# Mutating a minibinder against a tetratricopeptide repeat protein

The target, a tetratricopeptide repeat protein from Actinomycetes: MSTDEPTMADIAAAAQAGRDGRRAEARERLTSLWERLGPDGDPLDRVTVAHFLADLQDDAREELAWDERALAAVADLTDDRAQQEHAGLRVRGFLPSLHLNLADVHRRLGDEPAAREHLAAAEAASGDLPDGDYGDLVRSGLAHVRTALEAGSTDPLPTAP

The starting binder, 63 residues long: MREEIREMVERFIENAAKGKDPLPYVKFFYYNLLGYPPVSEEEAEEAWEMLMDFLEEHRRANQ

Co-folded model of the target and the binder:
Amino acid sequence: MSTDEPTMADIAAAAQAGRDGRRAEARERLTSLWERLGPDGDPLDRVTVAHFLADLQDDAREELAWDERALAAVADLTDDRAQQEHAGLRVRGFLPSLHLNLADVHRRLGDEPAAREHLAAAEAASGDLPDGDYGDLVRSGLAHVRTALEAGSTDPLPTAP
Amino acid sequence: MREEIREMVERFIENAAKGKDPLPYVKFFYYNLLGYPPVSEEEAEEAWEMLMDFLEEHRRANQ
Repeated sequence: MSTDEPTMADIAAAAQAGRDGRRAEARERLTSLWERLGPDGDPLDRVTVAHFLADLQDDAREELAWDERALAAVADLTDDRAQQEHAGLRVRGFLPSLHLNLADVHRRLGDEPAAREHLAAAEAASGDLPDGDYGDLVRSGLAHVRTALEAGSTDPLPTAP
Repeated sequence: MREEIREMVERFIENAAKGKDPLPYVKFFYYNLLGYPPVSEEEAEEAWEMLMDFLEEHRRANQ
């Protein structure tokens, strides 16, 4: 088996802890994974860990910080031509959801200009979303954030991904 | 495992088998599956087994 199987298993276990309501445990495990991966770790692993960590934060400013780290990890995929070819497929798949999360967290923090900027970026990247349930989930999230921004709402959305 | 999840995994494997290097796509798919509407521990474990079996079979076929 490849050397990536233990990392995938660790990430899956941490995600499951979060789904079971053990949020503090999930945060601790994912933080440890982030530190072990380091800045040279596989960008897909780093994006995923940071993205899950953002979803586990109760504080919007901490959520924003993790979403920014996730976006930065995606950018690391674009610094290498071979990685750009893989990242073209992988980066495009992550961009709509990452920008959606950034739009929503900036909205909740009251930074409407940043929220609108990220919403536009998510919409521009949405052509890379797959057909089916995942793509539909992200597209629904985009519509909810847009509606909330049009209403001037900073309230949490009733359904979060 | 819910039939919806099984169908997603099977459809993904069918498409990924057409490619030369499925590992990045398996990671992308699995990580997104973990975030798809609450996947149970049993479902995540079964999906993991299906994806790992696929990766091994694909690796053997290309040696």

The site was mostly helical. It included the target's nonpolar Met8, Ile11, Ala12, Leu44, Phe52, Phe94 and Tyr134, its acidic Asp4, Asp42, Asp45 and Asp133, and its basic Arg19. The starting binder could not be placed on it reliably.

Every structure and binding outcome here was computed, with no experimental measurement behind it.

## Tyrosine 25 to serine, tyrosine 30 to phenylalanine, tryptophan 48 to leucine

Predicted affinity rose sharply, and all three mutations were kept. The binder now docked, with Phe30 in its second helix against the target's Met8 and Ala12, and Leu48 in its third against the target's Met8 and Ala9. Binder Ser25 only grazed the target. Losing a hydroxyl and a bulky ring plausibly suited this nonpolar patch, though no single mutation can be credited.

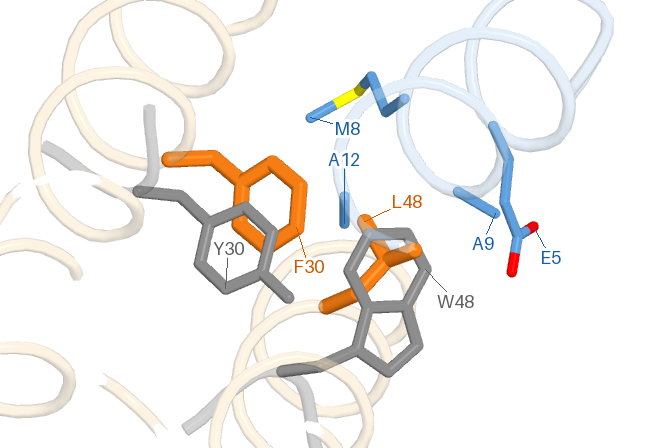
Tryptophan 48 to leucine and tyrosine 30 to phenylalanine near target Met8, Ala9 and Ala12, with old side chains gray, new ones orange and target residues blue. Each close-up shows one of several predicted models, with close polar atoms joined by dashes; only those that persist from model to model count as bonds in the text.

## Leucine 33 to isoleucine, leucine 34 to valine, glutamate 41 to tyrosine

Predicted binding worsened, so the variant was dropped. Binder residue 34 kept its backbone hydrogen bond to target Arg19 but traded target Ile11 for Phe52, perhaps because valine is shorter. Tyrosine at binder position 41 removed a negative charge near target Asp20, without a net benefit. Binder position 33 stayed off the interface.

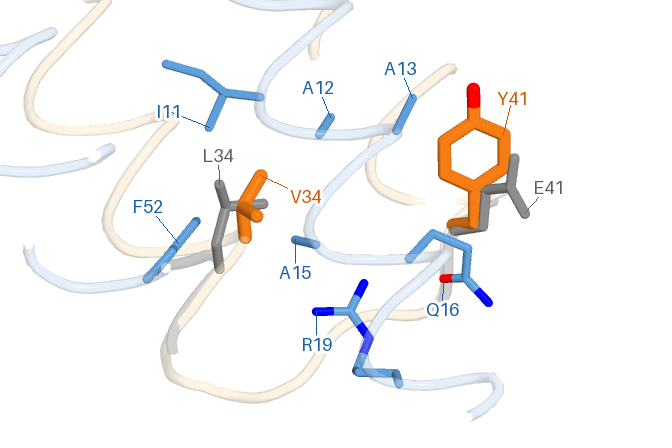
Leucine 34 to valine and glutamate 41 to tyrosine, with target Ile11, Ala12, Gln16 and Phe52.

## Tyrosine 31 to glutamine, asparagine 32 to methionine, glycine 35 to tyrosine

This variant was predicted to fall far short of the best design so far. Binder Tyr31 had packed against target Met8, Ile11, Leu44, Asp45 and Thr48 while hydrogen bonding to Asp45. Glutamine touched only target Thr48 and Phe94. That loss probably outweighed new contacts from binder Met32 and Tyr35, including the latter's hydrogen bond to target Asp55.

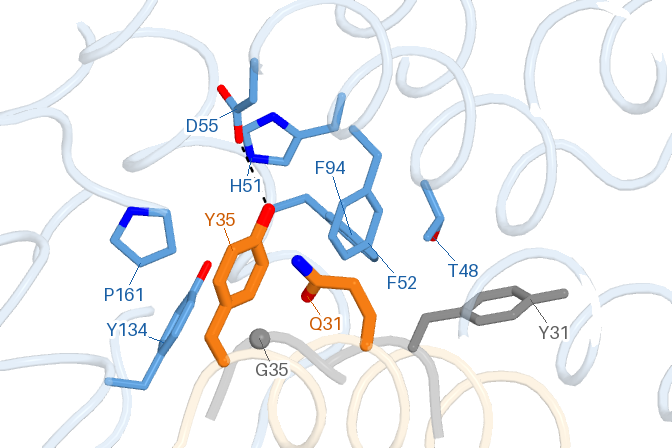
Tyrosine 31 to glutamine and glycine 35 to tyrosine, with target Thr48, Phe52 and Asp55.

## Tyrosine 31 to arginine, glutamate 41 to tyrosine, leucine 48 to histidine

These mutations greatly loosened predicted binding, leaving no reliable pose. Arginine might seem a natural partner for target Asp45, but it lacks tyrosine's flat ring. Histidine also brought polarity to the binder position facing target Met8 and Ala9.

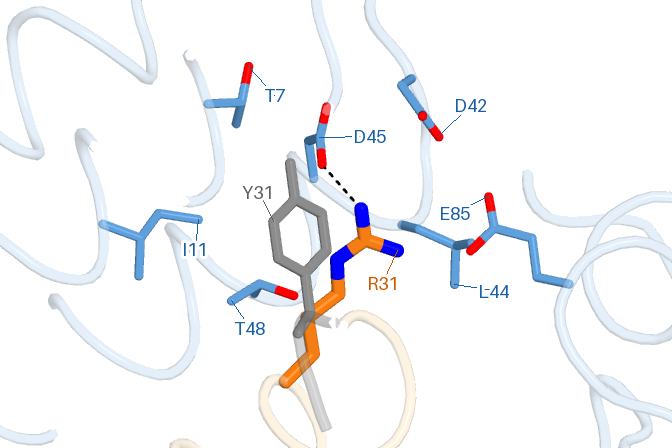
Tyrosine 31 to arginine, with target Ile11, Leu44, Asp45 and Thr48.

## Phenylalanine 12 to asparagine, phenylalanine 29 to methionine, serine 40 to tryptophan

Predicted affinity dropped steeply, and docking became uncertain. Binder Phe29 had rested on target Leu89, binder Ser40 had only brushed target Gln16, and binder Phe12 had no consistent contact. These sparse contacts do not explain so large a loss.

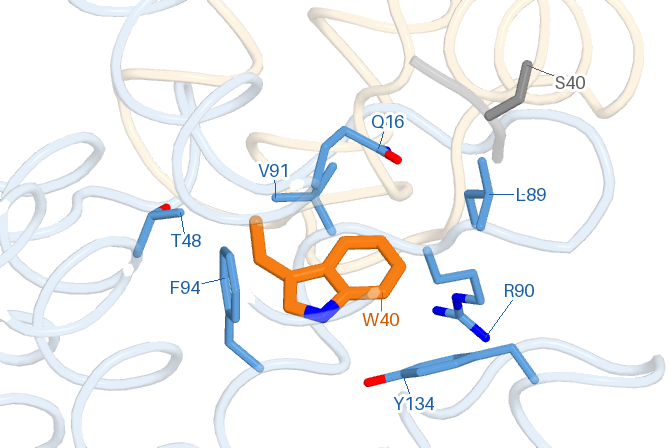
Serine 40 to tryptophan, laid onto the earlier pose, with target Gln16.

## Methionine 8 to tyrosine, phenylalanine 28 to leucine, phenylalanine 30 to isoleucine

Modelled binding became much worse, with no dependable pose. Binder Phe28 had lain against target Leu44, Leu77, Val91 and Phe94, and binder Phe30 against target Met8 and Ala12. The smaller replacements may have covered these surfaces poorly. The binder's own Met8 had been away from the interface.

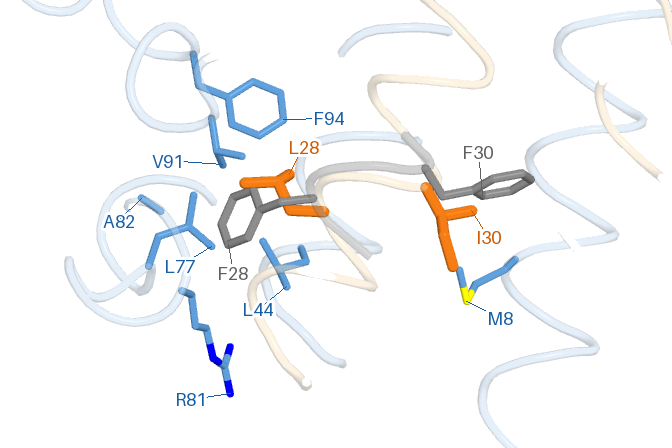
Phenylalanine 28 to leucine and phenylalanine 30 to isoleucine, laid onto the earlier pose, with target Met8, Leu44 and Phe94.

## Lysine 27 to arginine, leucine 34 to lysine, alanine 44 to leucine

The variant badly underperformed the best design so far in prediction and could not be placed. Binder Lys27 had formed salt bridges with target Asp4, Asp42 and Asp45; arginine kept the charge but changed its shape. Lysine at binder position 34 plausibly suited neither the target's nonpolar Ile11 nor its positive Arg19. Binder Ala44 had made no lasting contact.

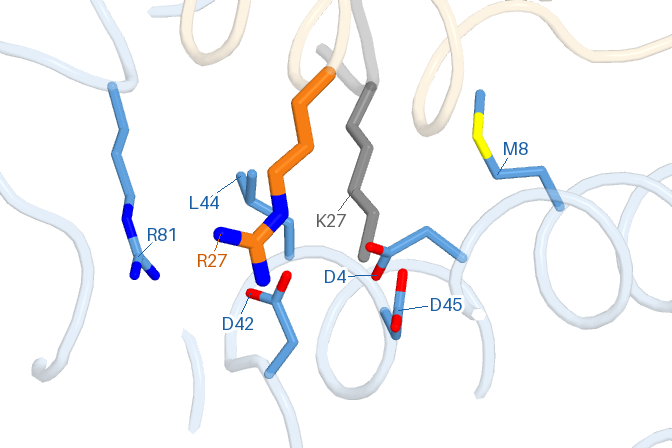
Lysine 27 to arginine, laid onto the earlier pose, with target Asp4, Asp42 and Asp45.

## Proline 24 to lysine, lysine 27 to methionine, leucine 33 to tyrosine

Introducing these mutations severely weakened predicted binding, and the pose was lost. Methionine cannot form the salt bridges that binder Lys27 made with the target's aspartates, a likely cost. Binder Pro24 and Leu33 had contributed little direct contact.

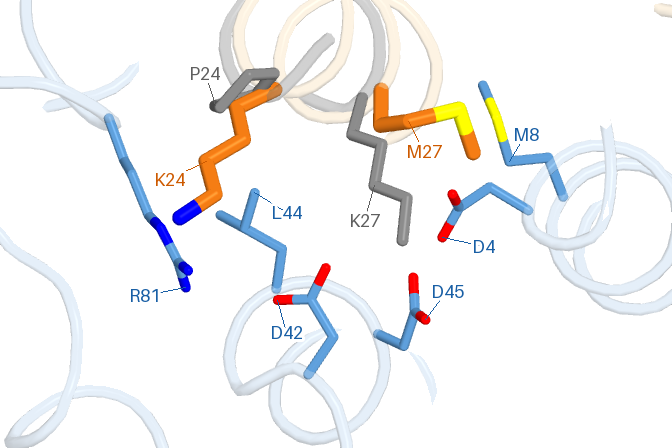
Lysine 27 to methionine and proline 24 to lysine, laid onto the earlier pose, with target Asp4, Asp42 and Asp45.

## Asparagine 32 to tyrosine, leucine 34 to isoleucine, methionine 52 to histidine

Predicted affinity fell a long way. Binder Tyr32 reached target Tyr134, but binder Ile34, like valine earlier, lost target Ile11. Binder Met52 had packed on target Glu5 and Met8, whereas histidine scarcely met Met8. The pose shifted, separating binder Leu23 and Lys27 from target Asp4.

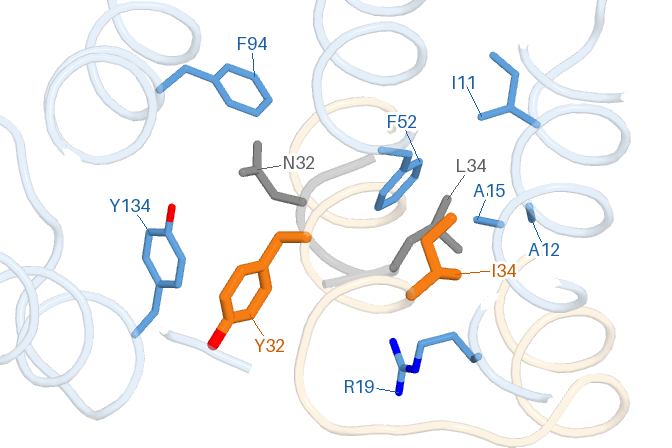
Leucine 34 to isoleucine and asparagine 32 to tyrosine, with target Ile11, Phe52 and Tyr134.

## Tyrosine 31 to tryptophan, glycine 35 to glutamine

Computed binding worsened greatly. Binder Trp31 lay against target Thr48, His51, Phe52 and Phe94, giving up tyrosine's hydrogen bond to target Asp45. Binder Gln35 hydrogen bonded to target His51, but the pose moved and binder Leu34 left target Ile11. An aromatic ring alone was apparently not enough at position 31.

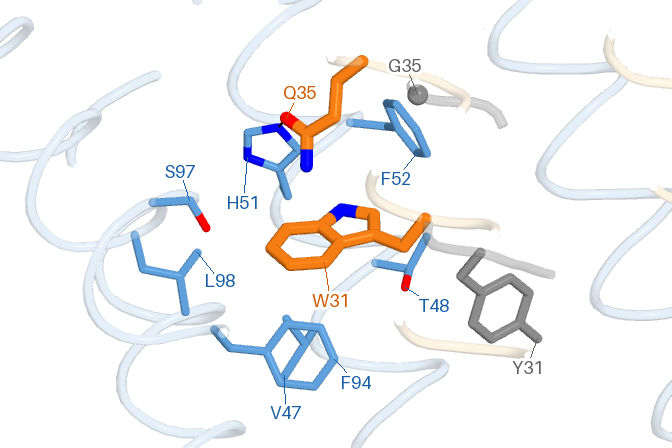
Tyrosine 31 to tryptophan and glycine 35 to glutamine, with target Thr48, His51 and Phe52.

## Phenylalanine 30 to tyrosine, valine 39 to glutamate

This binder was predicted to trail the best design so far by a wide margin, without a settled pose. The restored hydroxyl may have been unwelcome beside target Met8 and Ala12. However, the binder's loop residue Val39, whose backbone had hydrogen bonded to target Arg19, changed too.

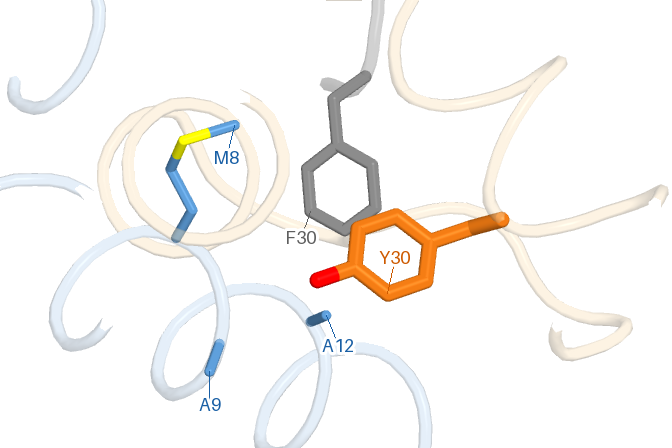
Phenylalanine 30 to tyrosine, laid onto the earlier pose, with target Met8, Ala9 and Ala12.

## Phenylalanine 12 to alanine, glycine 19 to leucine

The pair tightened predicted binding, giving a new best design so far. In a binder loop, Leu19 packed on target His86, which glycine had not reached. Binder position 12 stayed out of contact. Because the pose also shifted, the gain may have been indirect.

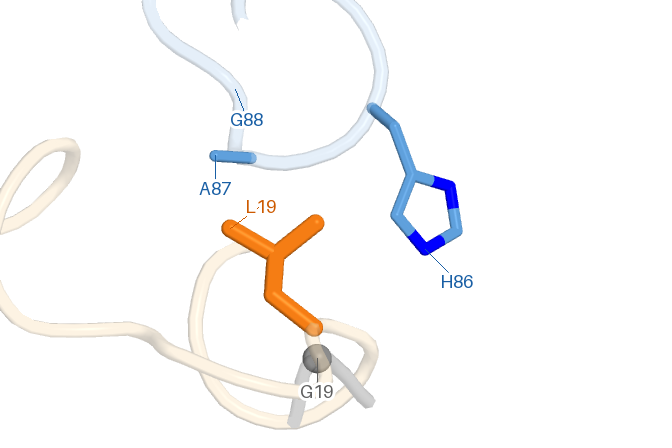
Glycine 19 to leucine, with target His86 and Ala87.

## Glutamate 4 to arginine, asparagine 32 to histidine, glycine 35 to alanine

Predicted affinity went up, and these mutations were carried forward. Arg4, in the binder's first helix, formed a salt bridge with target Asp133. Binder His32 packed against target Phe94 and Tyr134, and binder Ala35 against target Phe52, where the old residues had made little or no contact. Binder Pro24 also met target His86. Alanine favors helices and may have fitted where tyrosine and glutamine were too large.

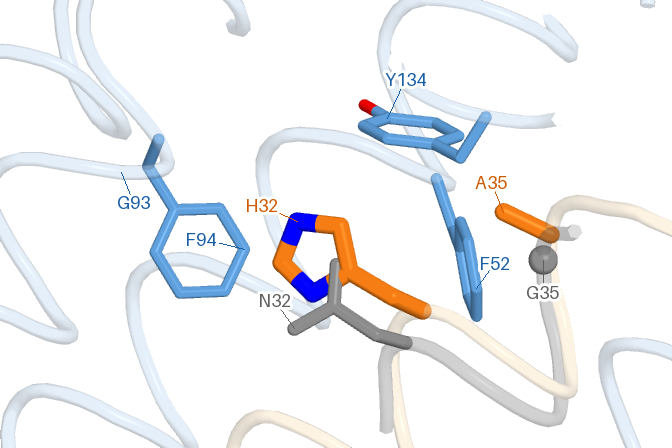
Asparagine 32 to histidine and glycine 35 to alanine, with target Phe52, Phe94 and Tyr134.

## Leucine 19 to histidine, leucine 23 to tyrosine, tyrosine 31 to serine

Predicted binding deteriorated sharply, and no convincing pose remained. Serine keeps a hydroxyl but is probably too short to replace binder Tyr31's packing or reach target Asp45. Binder Leu23 had touched target Asp4, while binder Leu19 no longer had a steady contact to lose.

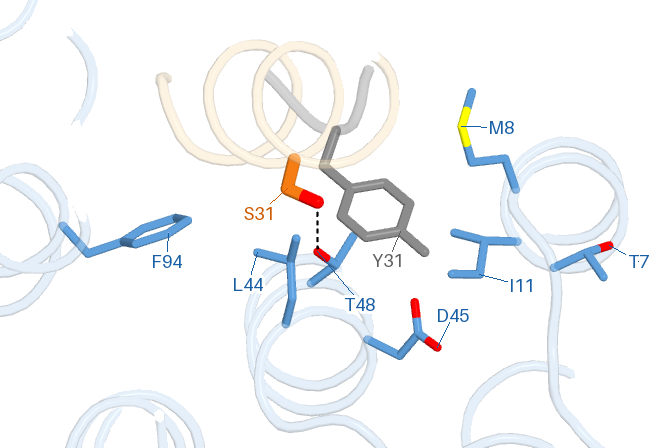
Tyrosine 31 to serine, with target Met8, Ile11, Leu44 and Asp45.

## Phenylalanine 28 to arginine, glutamate 41 to alanine

The variant was predicted to bind far less well than the best design so far. Binder Phe28 had by now settled against target Arg90, Gly93 and Phe94. Arginine instead lay on target Leu44 and Val91 and hydrogen bonded to the backbone of target Leu89. Binder Ala41 preserved the contacts with target Gln16, making the lost ring the likelier cause.

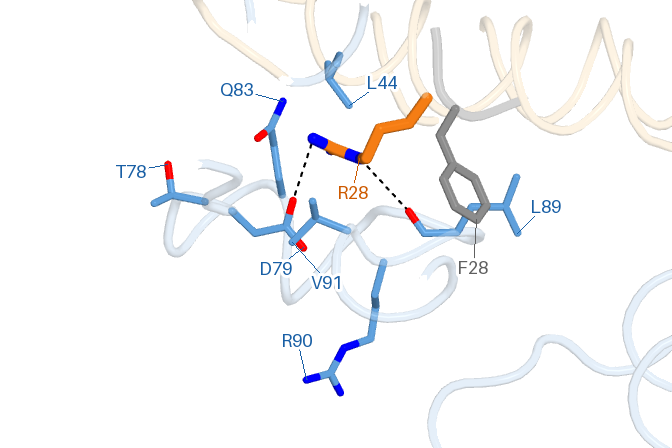
Phenylalanine 28 to arginine, with target Leu44, Leu89 and Val91.

## Aspartate 21 to asparagine, leucine 48 to tryptophan

These mutations markedly loosened modelled binding. Binder Trp48 still touched target Met8 and Ala9, but binder Pro24, Leu34 and Ala35 lost target His86, Ile11 and Phe52, respectively. The large ring may have propped the interface open. Binder position 21 lost only a glancing contact with target His86.

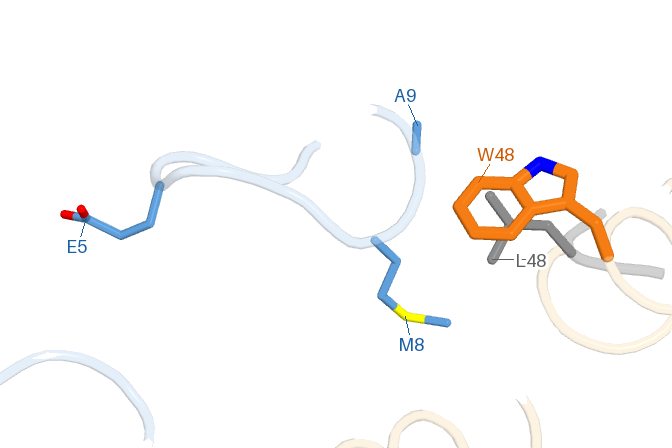
Leucine 48 to tryptophan, with target Glu5, Met8 and Ala9.

## Tyrosine 36 to leucine, valine 39 to isoleucine, methionine 52 to glutamate

Predicted affinity declined. In the binder's loop, Leu36 kept target Asp133 and Tyr134 but lost Leu137, and binder Ile39 made no steady contact. Binder Glu52 abandoned methionine's packing on target Glu5 and Met8, perhaps through charge repulsion. Binder Lys27 also lost its salt bridge to target Asp4.

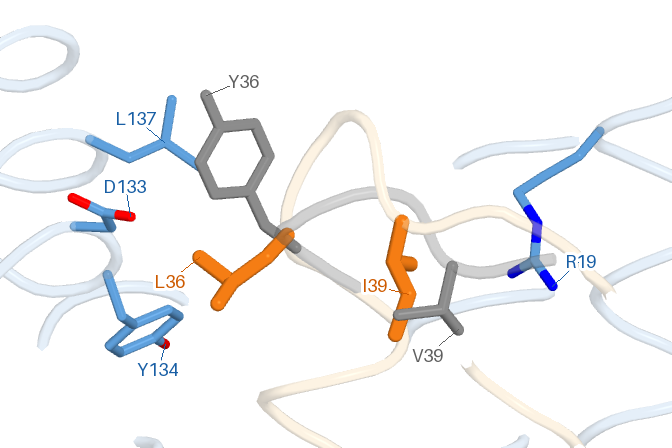
Tyrosine 36 to leucine and valine 39 to isoleucine, with target Arg19, Tyr134 and Leu137.

## Arginine 4 to glutamate, leucine 48 to phenylalanine

Predicted binding worsened. At binder position 4, the salt bridge to target Asp133 became a meeting of like charges. Binder Phe48 added contact with target Glu5, but binder Ala35 lost target Phe52, as it had alongside tryptophan. Either charge or bulk could have been responsible.

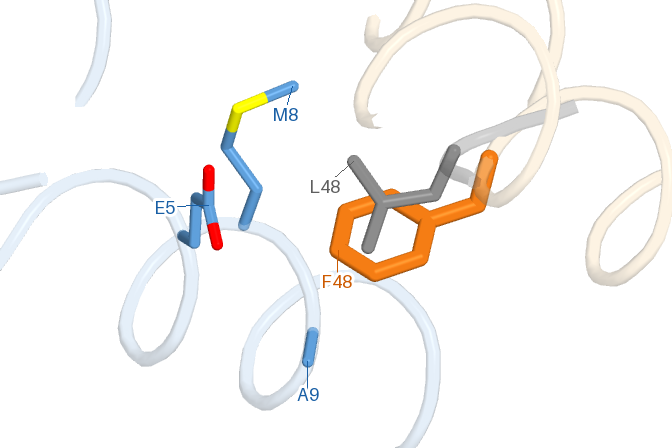
Leucine 48 to phenylalanine, with target Glu5, Met8 and Ala9.

## What the target wants

The best design overall combined the three retained sets of mutations: MRERIREMVERAIENAAKLKDPLPSVKFFFYHLLAYPPVSEEEAEEALEMLMDFLEEHRRANQ

It had a confidently modelled interface and was predicted to bind far better than the start.

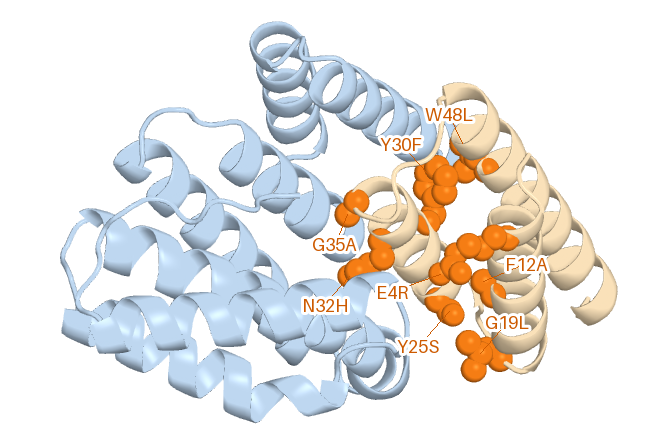
The final complex, with the target pale blue, the binder pale orange and side chains changed from the start as orange spheres.

Mutations always came in groups, so individual preferences are inferences. The predictions favor an interface built on the binder's second helix. Its Lys27 supplies positive charge to target Asp4, Asp42 and Asp45, and its Tyr31 combines nonpolar packing with a hydrogen bond to target Asp45. Phenylalanines at binder positions 28 and 30 cover target Phe94 and Met8, respectively, and leucine at 34 reaches target Ile11. Binder His32 and the small Ala35 meet the target's aromatic residues.

Around that helix, the predictions favor nonpolar binder Leu48 and Met52 against target Met8, binder Tyr36 against target Tyr134 and Leu137, and a positive binder residue 4 opposite target Asp133. They disfavor replacing binder Lys27 or Tyr31, rings at binder position 48, large side chains at 35, polar groups at 30 or 52, and negative charge facing the target's acidic residues.